# Shaping a nanobody against a cyanobacterial response regulator

Target, a response regulator from Cyanophyceae: MSASPRLQILLIEDNLAEARLLQEILKGSPKENFAFNHVQRLGDALTVLEKGEKFDIILLDLTLPDSQGLNSLPKLQSHPQNLPIIVLTHYQDEELALEAVRQGAQDYLVKRDVSLDILLRSLHYAIQRHCLARELARKIRP

Starting nanobody (VHH): QVQLVESGGGLVQPGRSLRLSCAASGYTFPIIIWAWYRQAPGKQRELVASISVFGSTDYADSVKGRFTISRDNGKNTVYLQMNSLKPEDTAVYYCNVFYSDYWGQGTQVTVSS

In silico complex, binder last:
């Protein structure tokens, strides 16, 4: 009956076990719930966004069947929803994830190190920073 | 110092409408989620509706289709349009924001013939 407020997450991850783990970790949140739309390919993510479904944040694995390196990032960033993006990575790909942050991703997380606290902080800060940046850009526009 | 002020409650007959408002002050960053809760006598406080900064909404099943949550980011204000009110909607209504442990006084809604 009593439910916590929901945040809407687009999860782009081709590994089903890793996607399930992230979802199970977030079920432990005491203050809010999360709704996931989970897709395994970049193309599917772009289709979901084109349909107009609204999200609060994107969790993006750079390793996808239909995307190499950082190619997914600009395609997601150019969508009119203009959503914050957190990159999910493994240790061996951390240099690529750092470059994604330099190109505008809000954060990156190393999957093996993710705990509930780390994930919640990253999600909340990414949303707040992105919202502030969008609001500042609107106010500066003549 | 965060303050939340609810308003717009009252005594109305079943089937009528009310519009609740809640204003926040003391915030320096965008509110990620606004939520409306209600607490009827002898019951636990329950979530009624929520809206994210990007416009994503969620509603309790008991109010879906009758209540509409909206927000005005420029005024730091959230609204709850309550249509087709029923006696079971009688409660004190509270707004709250993500990360806030502070609650306002609430606004009483009473639906009675």

The site spans the target's N-terminal segment, neighbouring loops and a helix running through His124 to Glu135. Numbering is sequential along each chain, and residues belong to the nanobody unless marked as the target's.

All structures and effects on binding are computed predictions, not measurements. Each trial modifies the template, the best design so far, which is replaced only when outranked.

## Trial 1

Q: What does Ile32→Leu + Ser50→Leu do?

A: The pair ranks lower. Ile32 in CDR1 lay against target Ile127 and Gln128, and Ser50 in CDR2 against target Pro5. The variant cannot be placed reliably, and either change could be responsible.

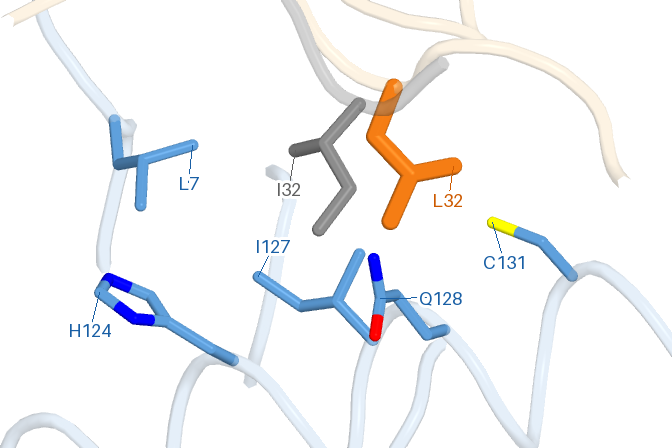
Ile32→Leu, laid onto the earlier pose near target Ile127 and Gln128, with the old side chain gray, the new orange and target residues blue. Each close-up shows one of several predicted models, with close polar atoms joined by dashes; the text follows the consensus of the predictions, so the two can differ.

## Trial 2

Q: How does Ser50→Asn fare?

A: It scores below the template, with no dependable pose. Asparagine is polar like serine but larger, so space beside target Pro5 may be tight.

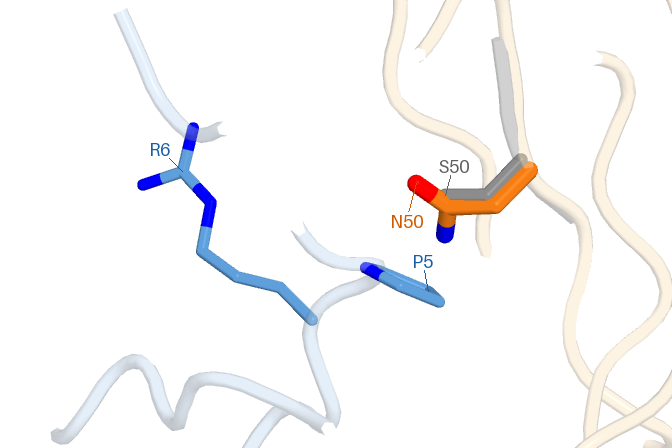
Ser50→Asn near target Pro5 and Arg6.

## Trial 3

Q: What about Tyr99→Pro in CDR3?

A: Predicted binding is stronger, making this the template. Proline gives up tyrosine's hydrogen bond to target His124 but still rests against it. Pro30's backbone gains a hydrogen bond to target Gln128, while Leu47 leaves target Pro5. Proline's rigidity may help seat the loop.

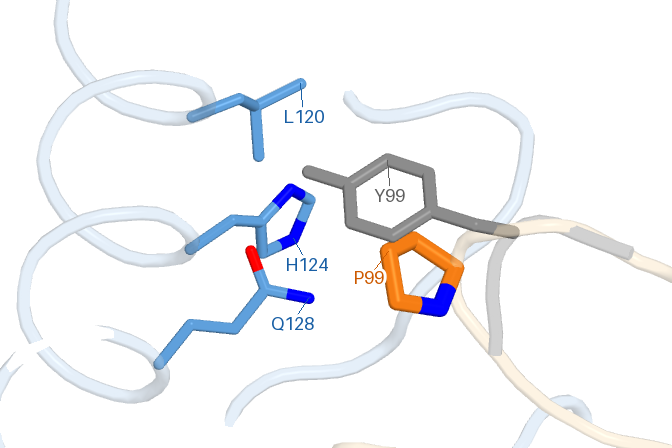
Tyr99→Pro near target His124 and Gln128.

## Trial 4

Q: What follows from Phe98→Leu + Pro99→Leu?

A: The ranking is about level, so the template stays. Position 98 trades target Pro5 for His124, and Leu99 adds target Lys31. Leu47 and Ala60 also reach target Met1. The gains and losses may cancel.

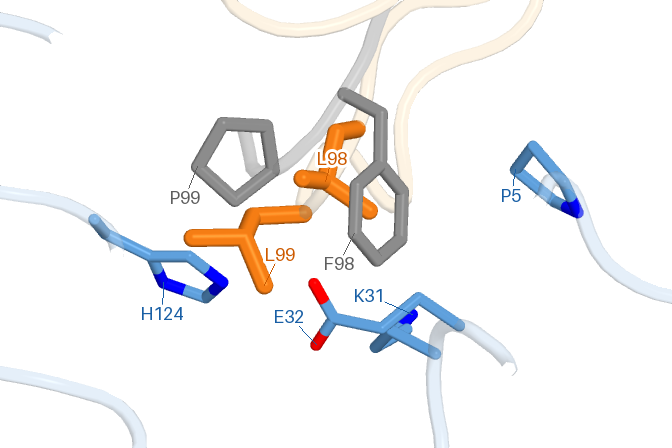
Phe98→Leu + Pro99→Leu near target Pro5, Lys31, Glu32 and His124.

## Trial 5

Q: How does Val53→Ala in CDR2 compare?

A: It ranks higher and is carried forward. Valine pressed against target Cys131, which alanine only grazes, and Pro99 now meets target Glu32. A smaller side chain may let the surrounding interface settle.

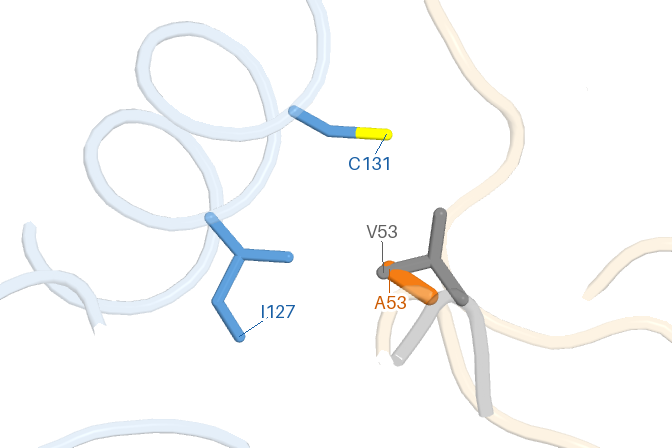
Val53→Ala near target Ile127 and Cys131.

## Trial 6

Q: What happens with Phe54→Leu?

A: This is a poorer predicted binder. Leucine keeps target Asp56, Pro84 and Arg134 but loses the ring's reach to target Ile127, His130 and Cys131, a possible cause. Ser50 and Pro99 also shed contacts, although Ile32 gains target Leu7.

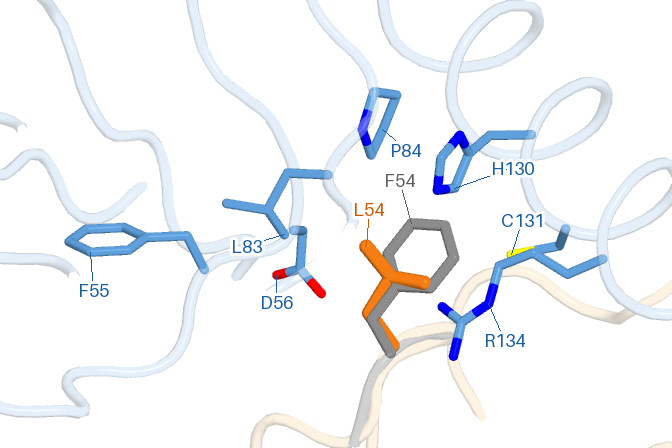
Phe54→Leu near target Asp56, Pro84, His130, Cys131 and Arg134.

## Trial 7

Q: What does Pro30→Phe do in CDR1?

A: It is predicted to be harmful. Proline lay against target Cys131 and Leu132. Phenylalanine abandons both for packing and a backbone hydrogen bond with target Gln128, suggesting that its ring fits that hydrophobic patch poorly.

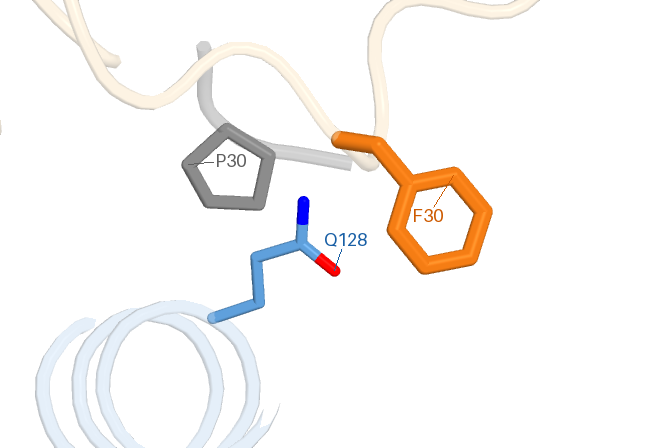
Pro30→Phe near target Gln128, with the old binder laid onto the new pose.

## Trial 8

Q: How does Ser52→Thr + Ser56→Asn fare?

A: The pair scores above the template and replaces it. Thr52 preserves the hydrogen bond to target Asp56 and adds packing against target Leu7. Where Ser56 hardly made contact, Asn56 hydrogen-bonds to target Asp56 and the backbone of target Phe55.

Elsewhere, Asn73 bonds to target Glu135, Pro99's backbone bonds to target Lys31, and Ala53 settles against target Cys131. The richer polar network probably helps, but neither change is isolated.

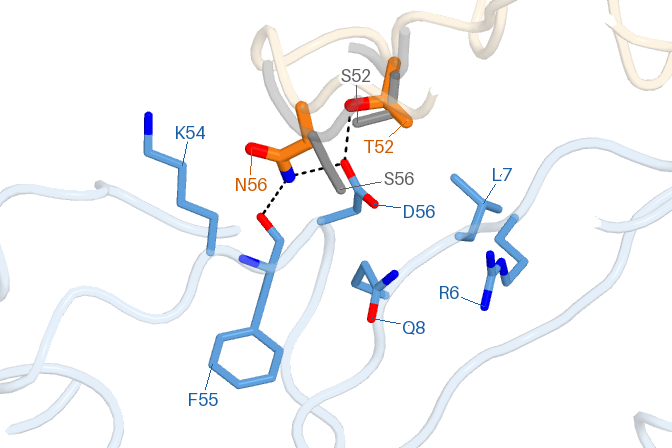
Ser52→Thr + Ser56→Asn near target Leu7, Lys54, Phe55 and Asp56.

## Trial 9

Q: What about Tyr27→Phe?

A: It is predicted to be harmless but brings no gain, so tyrosine stays. Tyr27 only brushed target Gln128, and phenylalanine makes no lasting contact. The hydroxyl seems to contribute little in this template.

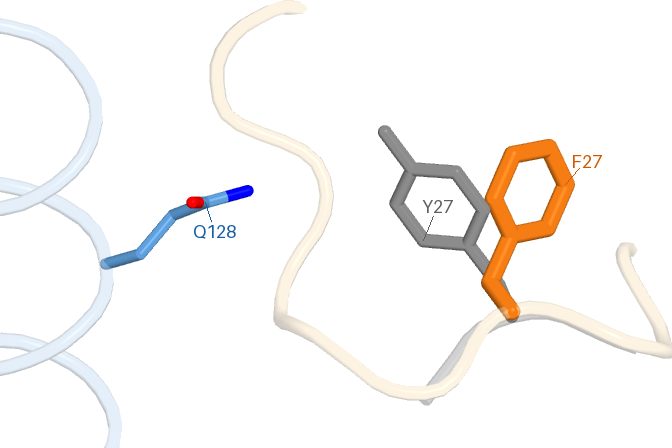
Tyr27→Phe near target Gln128.

## Trial 10

Q: What does Ser50→Leu do alone?

A: It ranks far lower, with no trustworthy pose. Serine only skims target Met1 and Pro5, yet both larger replacements fare worse, which points to crowding.

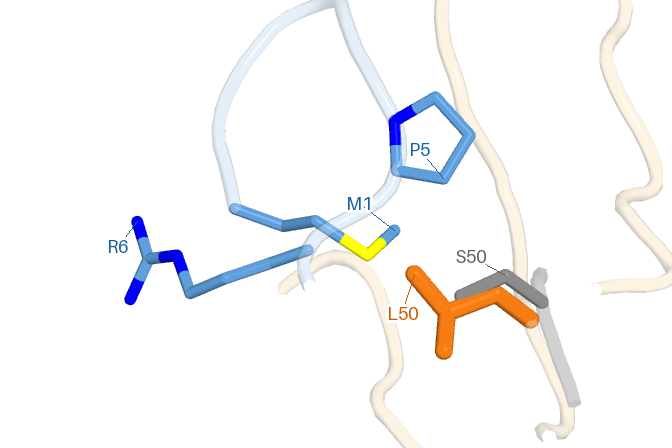
Ser50→Leu near target Met1, Pro5 and Arg6.

## Trial 11

Q: How does Phe54→Glu + Asp58→Lys compare?

A: Predicted binding is much weaker, and the pose is uncertain. Glutamate would replace a well-packed ring with negative charge near target Asp56. Lysine would turn a salt bridge with target Arg6 into a meeting of like charges. Either could explain the drop.

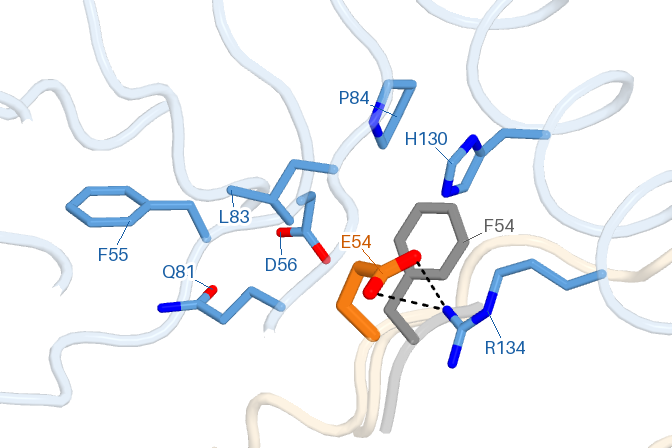
Phe54→Glu near target Asp56, Pro84, His130 and Arg134.

## Trial 12

Q: What follows from Tyr59→Asp + Pro99→Val?

A: The variant scores below the template. Position 59 still just grazes target Met1, and Val99 retains proline's contacts with target Lys31 and His124. The contacts do not explain this result.

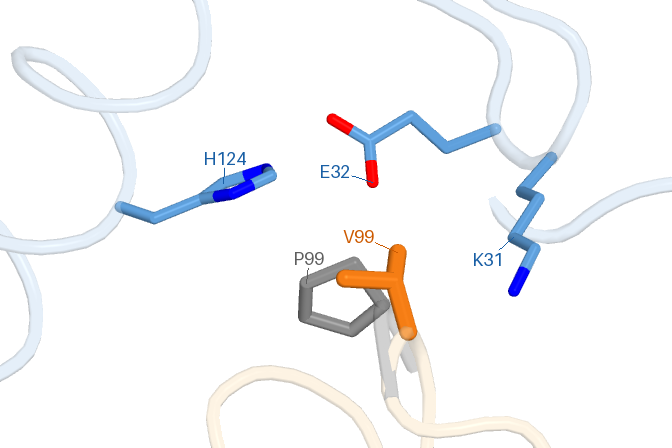
Pro99→Val near target Lys31, Glu32 and His124.

## Trial 13

Q: What happens with Phe54→Ile + Pro99→Tyr?

A: Together they rank lower. Ile54 loses target His130, Cys131 and Arg134. Tyr99 hydrogen-bonds to target Glu32 in place of the backbone bond to target Lys31, and Asn73 and Phe98 lose packing. The cost may be shared between the two loops.

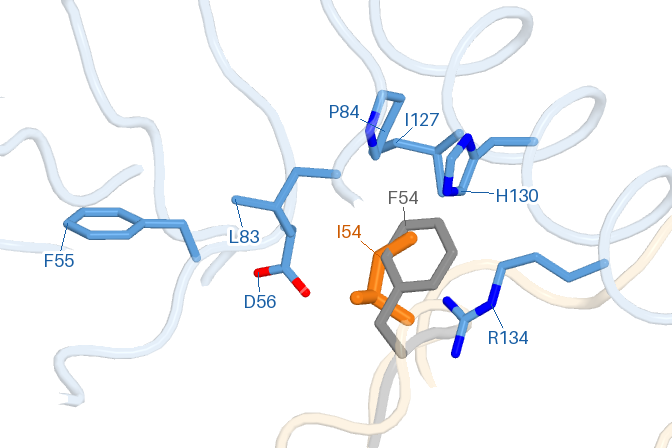
Phe54→Ile near target Asp56, Pro84, Ile127, His130 and Arg134.

## Trial 14

Q: How does Ile32→Phe + Asp101→Phe fare?

A: It is a far poorer predicted binder, lacking a reliable pose. Ile32 nestled among target Leu7, His124, Ile127 and Gln128, where a ring may not fit. Asp101 only brushed target Lys31, but its replacement could also matter.

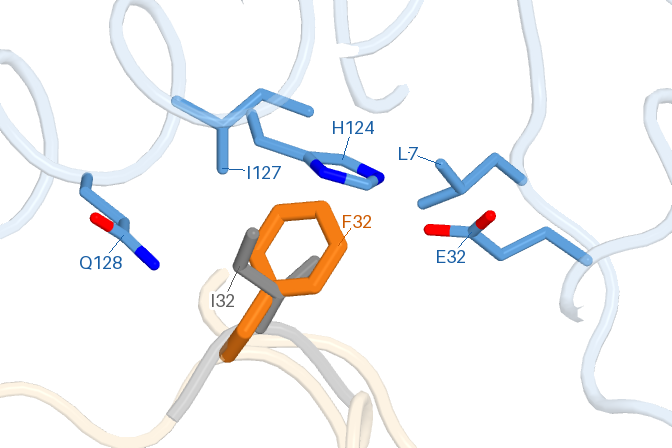
Ile32→Phe near target Leu7, His124, Ile127 and Gln128.

## Trial 15

Q: What does Pro30→Ile + Phe54→Leu do?

A: The pair is predicted to be helpful and becomes the template. Ile30 keeps proline's packing on target Cys131 and Leu132 and its backbone bond to target Gln128. Leu54 now lies against target Asp56, Leu83, Pro84 and Cys131.

Phe54→Leu ranked lower alone in trial 6, so its effect may depend on Ile30 or on the since-added Thr52 and Asn56.

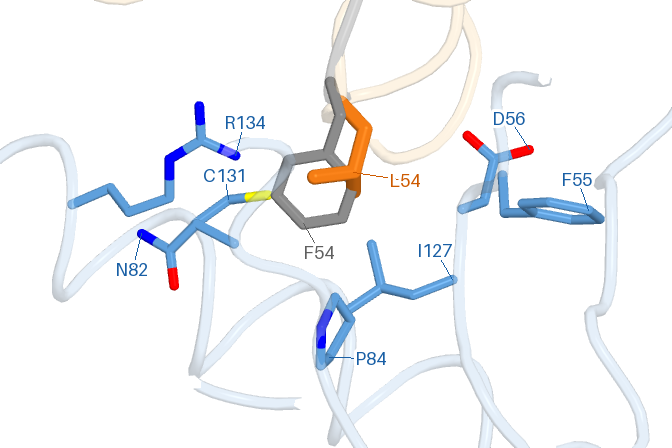
Phe54→Leu near target Asp56, Pro84, Ile127 and Cys131.

## Trial 16

Q: What about Ile33→Leu?

A: Predicted binding weakens. Isoleucine touches both target Pro5 and Leu7, whereas leucine reaches only Pro5. Hydrogen bonds from Tyr27 to target Gln128 and from Tyr37 to the target Ala3 backbone also disappear. Side-chain branching seems to matter here.

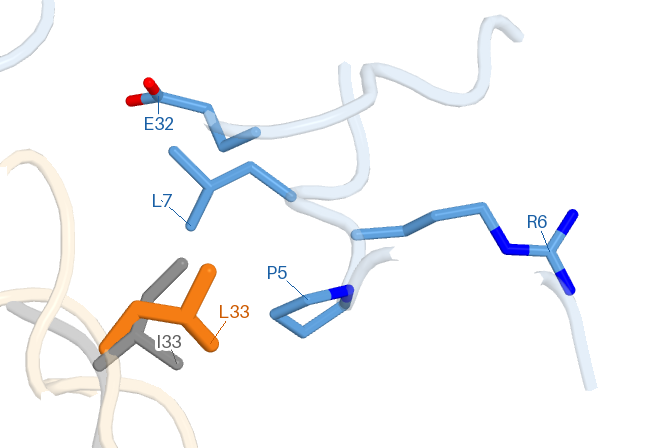
Ile33→Leu near target Pro5 and Leu7.

## Trial 17

Q: How does Phe98→Tyr compare?

A: It scores about the same and is not kept. Tyrosine retains target Pro5 and Lys31 and adds target Glu32, so the hydroxyl appears tolerated without clear benefit.

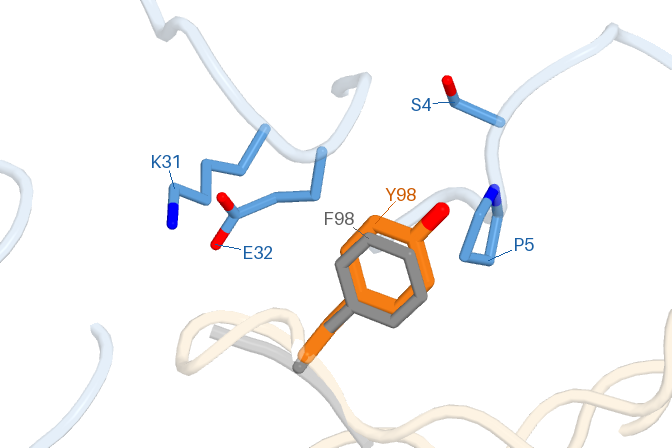
Phe98→Tyr near target Pro5, Lys31 and Glu32.

## The resulting design

The best design comes from trial 15 and ranks far above the start, with a confidently predicted interface. It carries Pro30→Ile + Ser52→Thr + Val53→Ala + Phe54→Leu + Ser56→Asn + Tyr99→Pro.

Final sequence: QVQLVESGGGLVQPGRSLRLSCAASGYTFIIIIWAWYRQAPGKQRELVASITALGNTDYADSVKGRFTISRDNGKNTVYLQMNSLKPEDTAVYYCNVFPSDYWGQGTQVTVSS

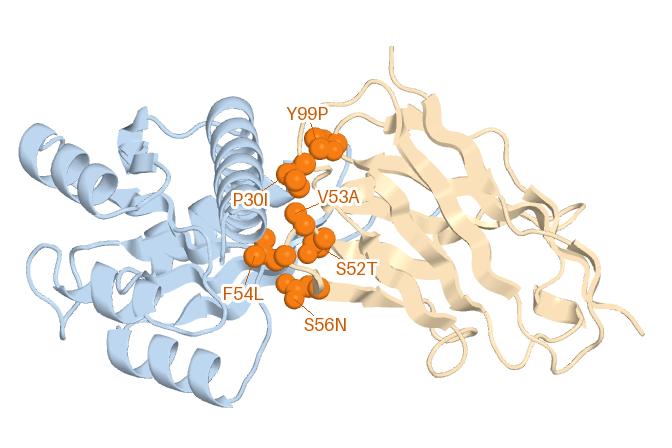
The final complex, with the target pale blue, the binder pale orange and side chains differing from the start as orange spheres.

## What this target wants

The predictions favor aliphatic side chains in CDR1: Ile30 against target Cys131 and Leu132, Ile32 between target Leu7 and the helix, and Ile33 over target Pro5 and Leu7.

In CDR2, they favor Thr52 and Asn56 together as hydrogen-bond partners for target Asp56, with Asp58 retained opposite target Arg6. Positions 50 and 53 do best small. Position 54 appears to need a hydrophobic residue against target Pro84, with leucine or phenylalanine preferred according to context. In CDR3, Pro99 suits target His124, while position 98 accepts either phenylalanine or tyrosine.

The predictions argue against enlarging position 50, or placing phenylalanine at 30 or leucine at 33. Replacing Ile32, or introducing Glu54 and Lys58, also looks risky, although those changes appear only in pairs.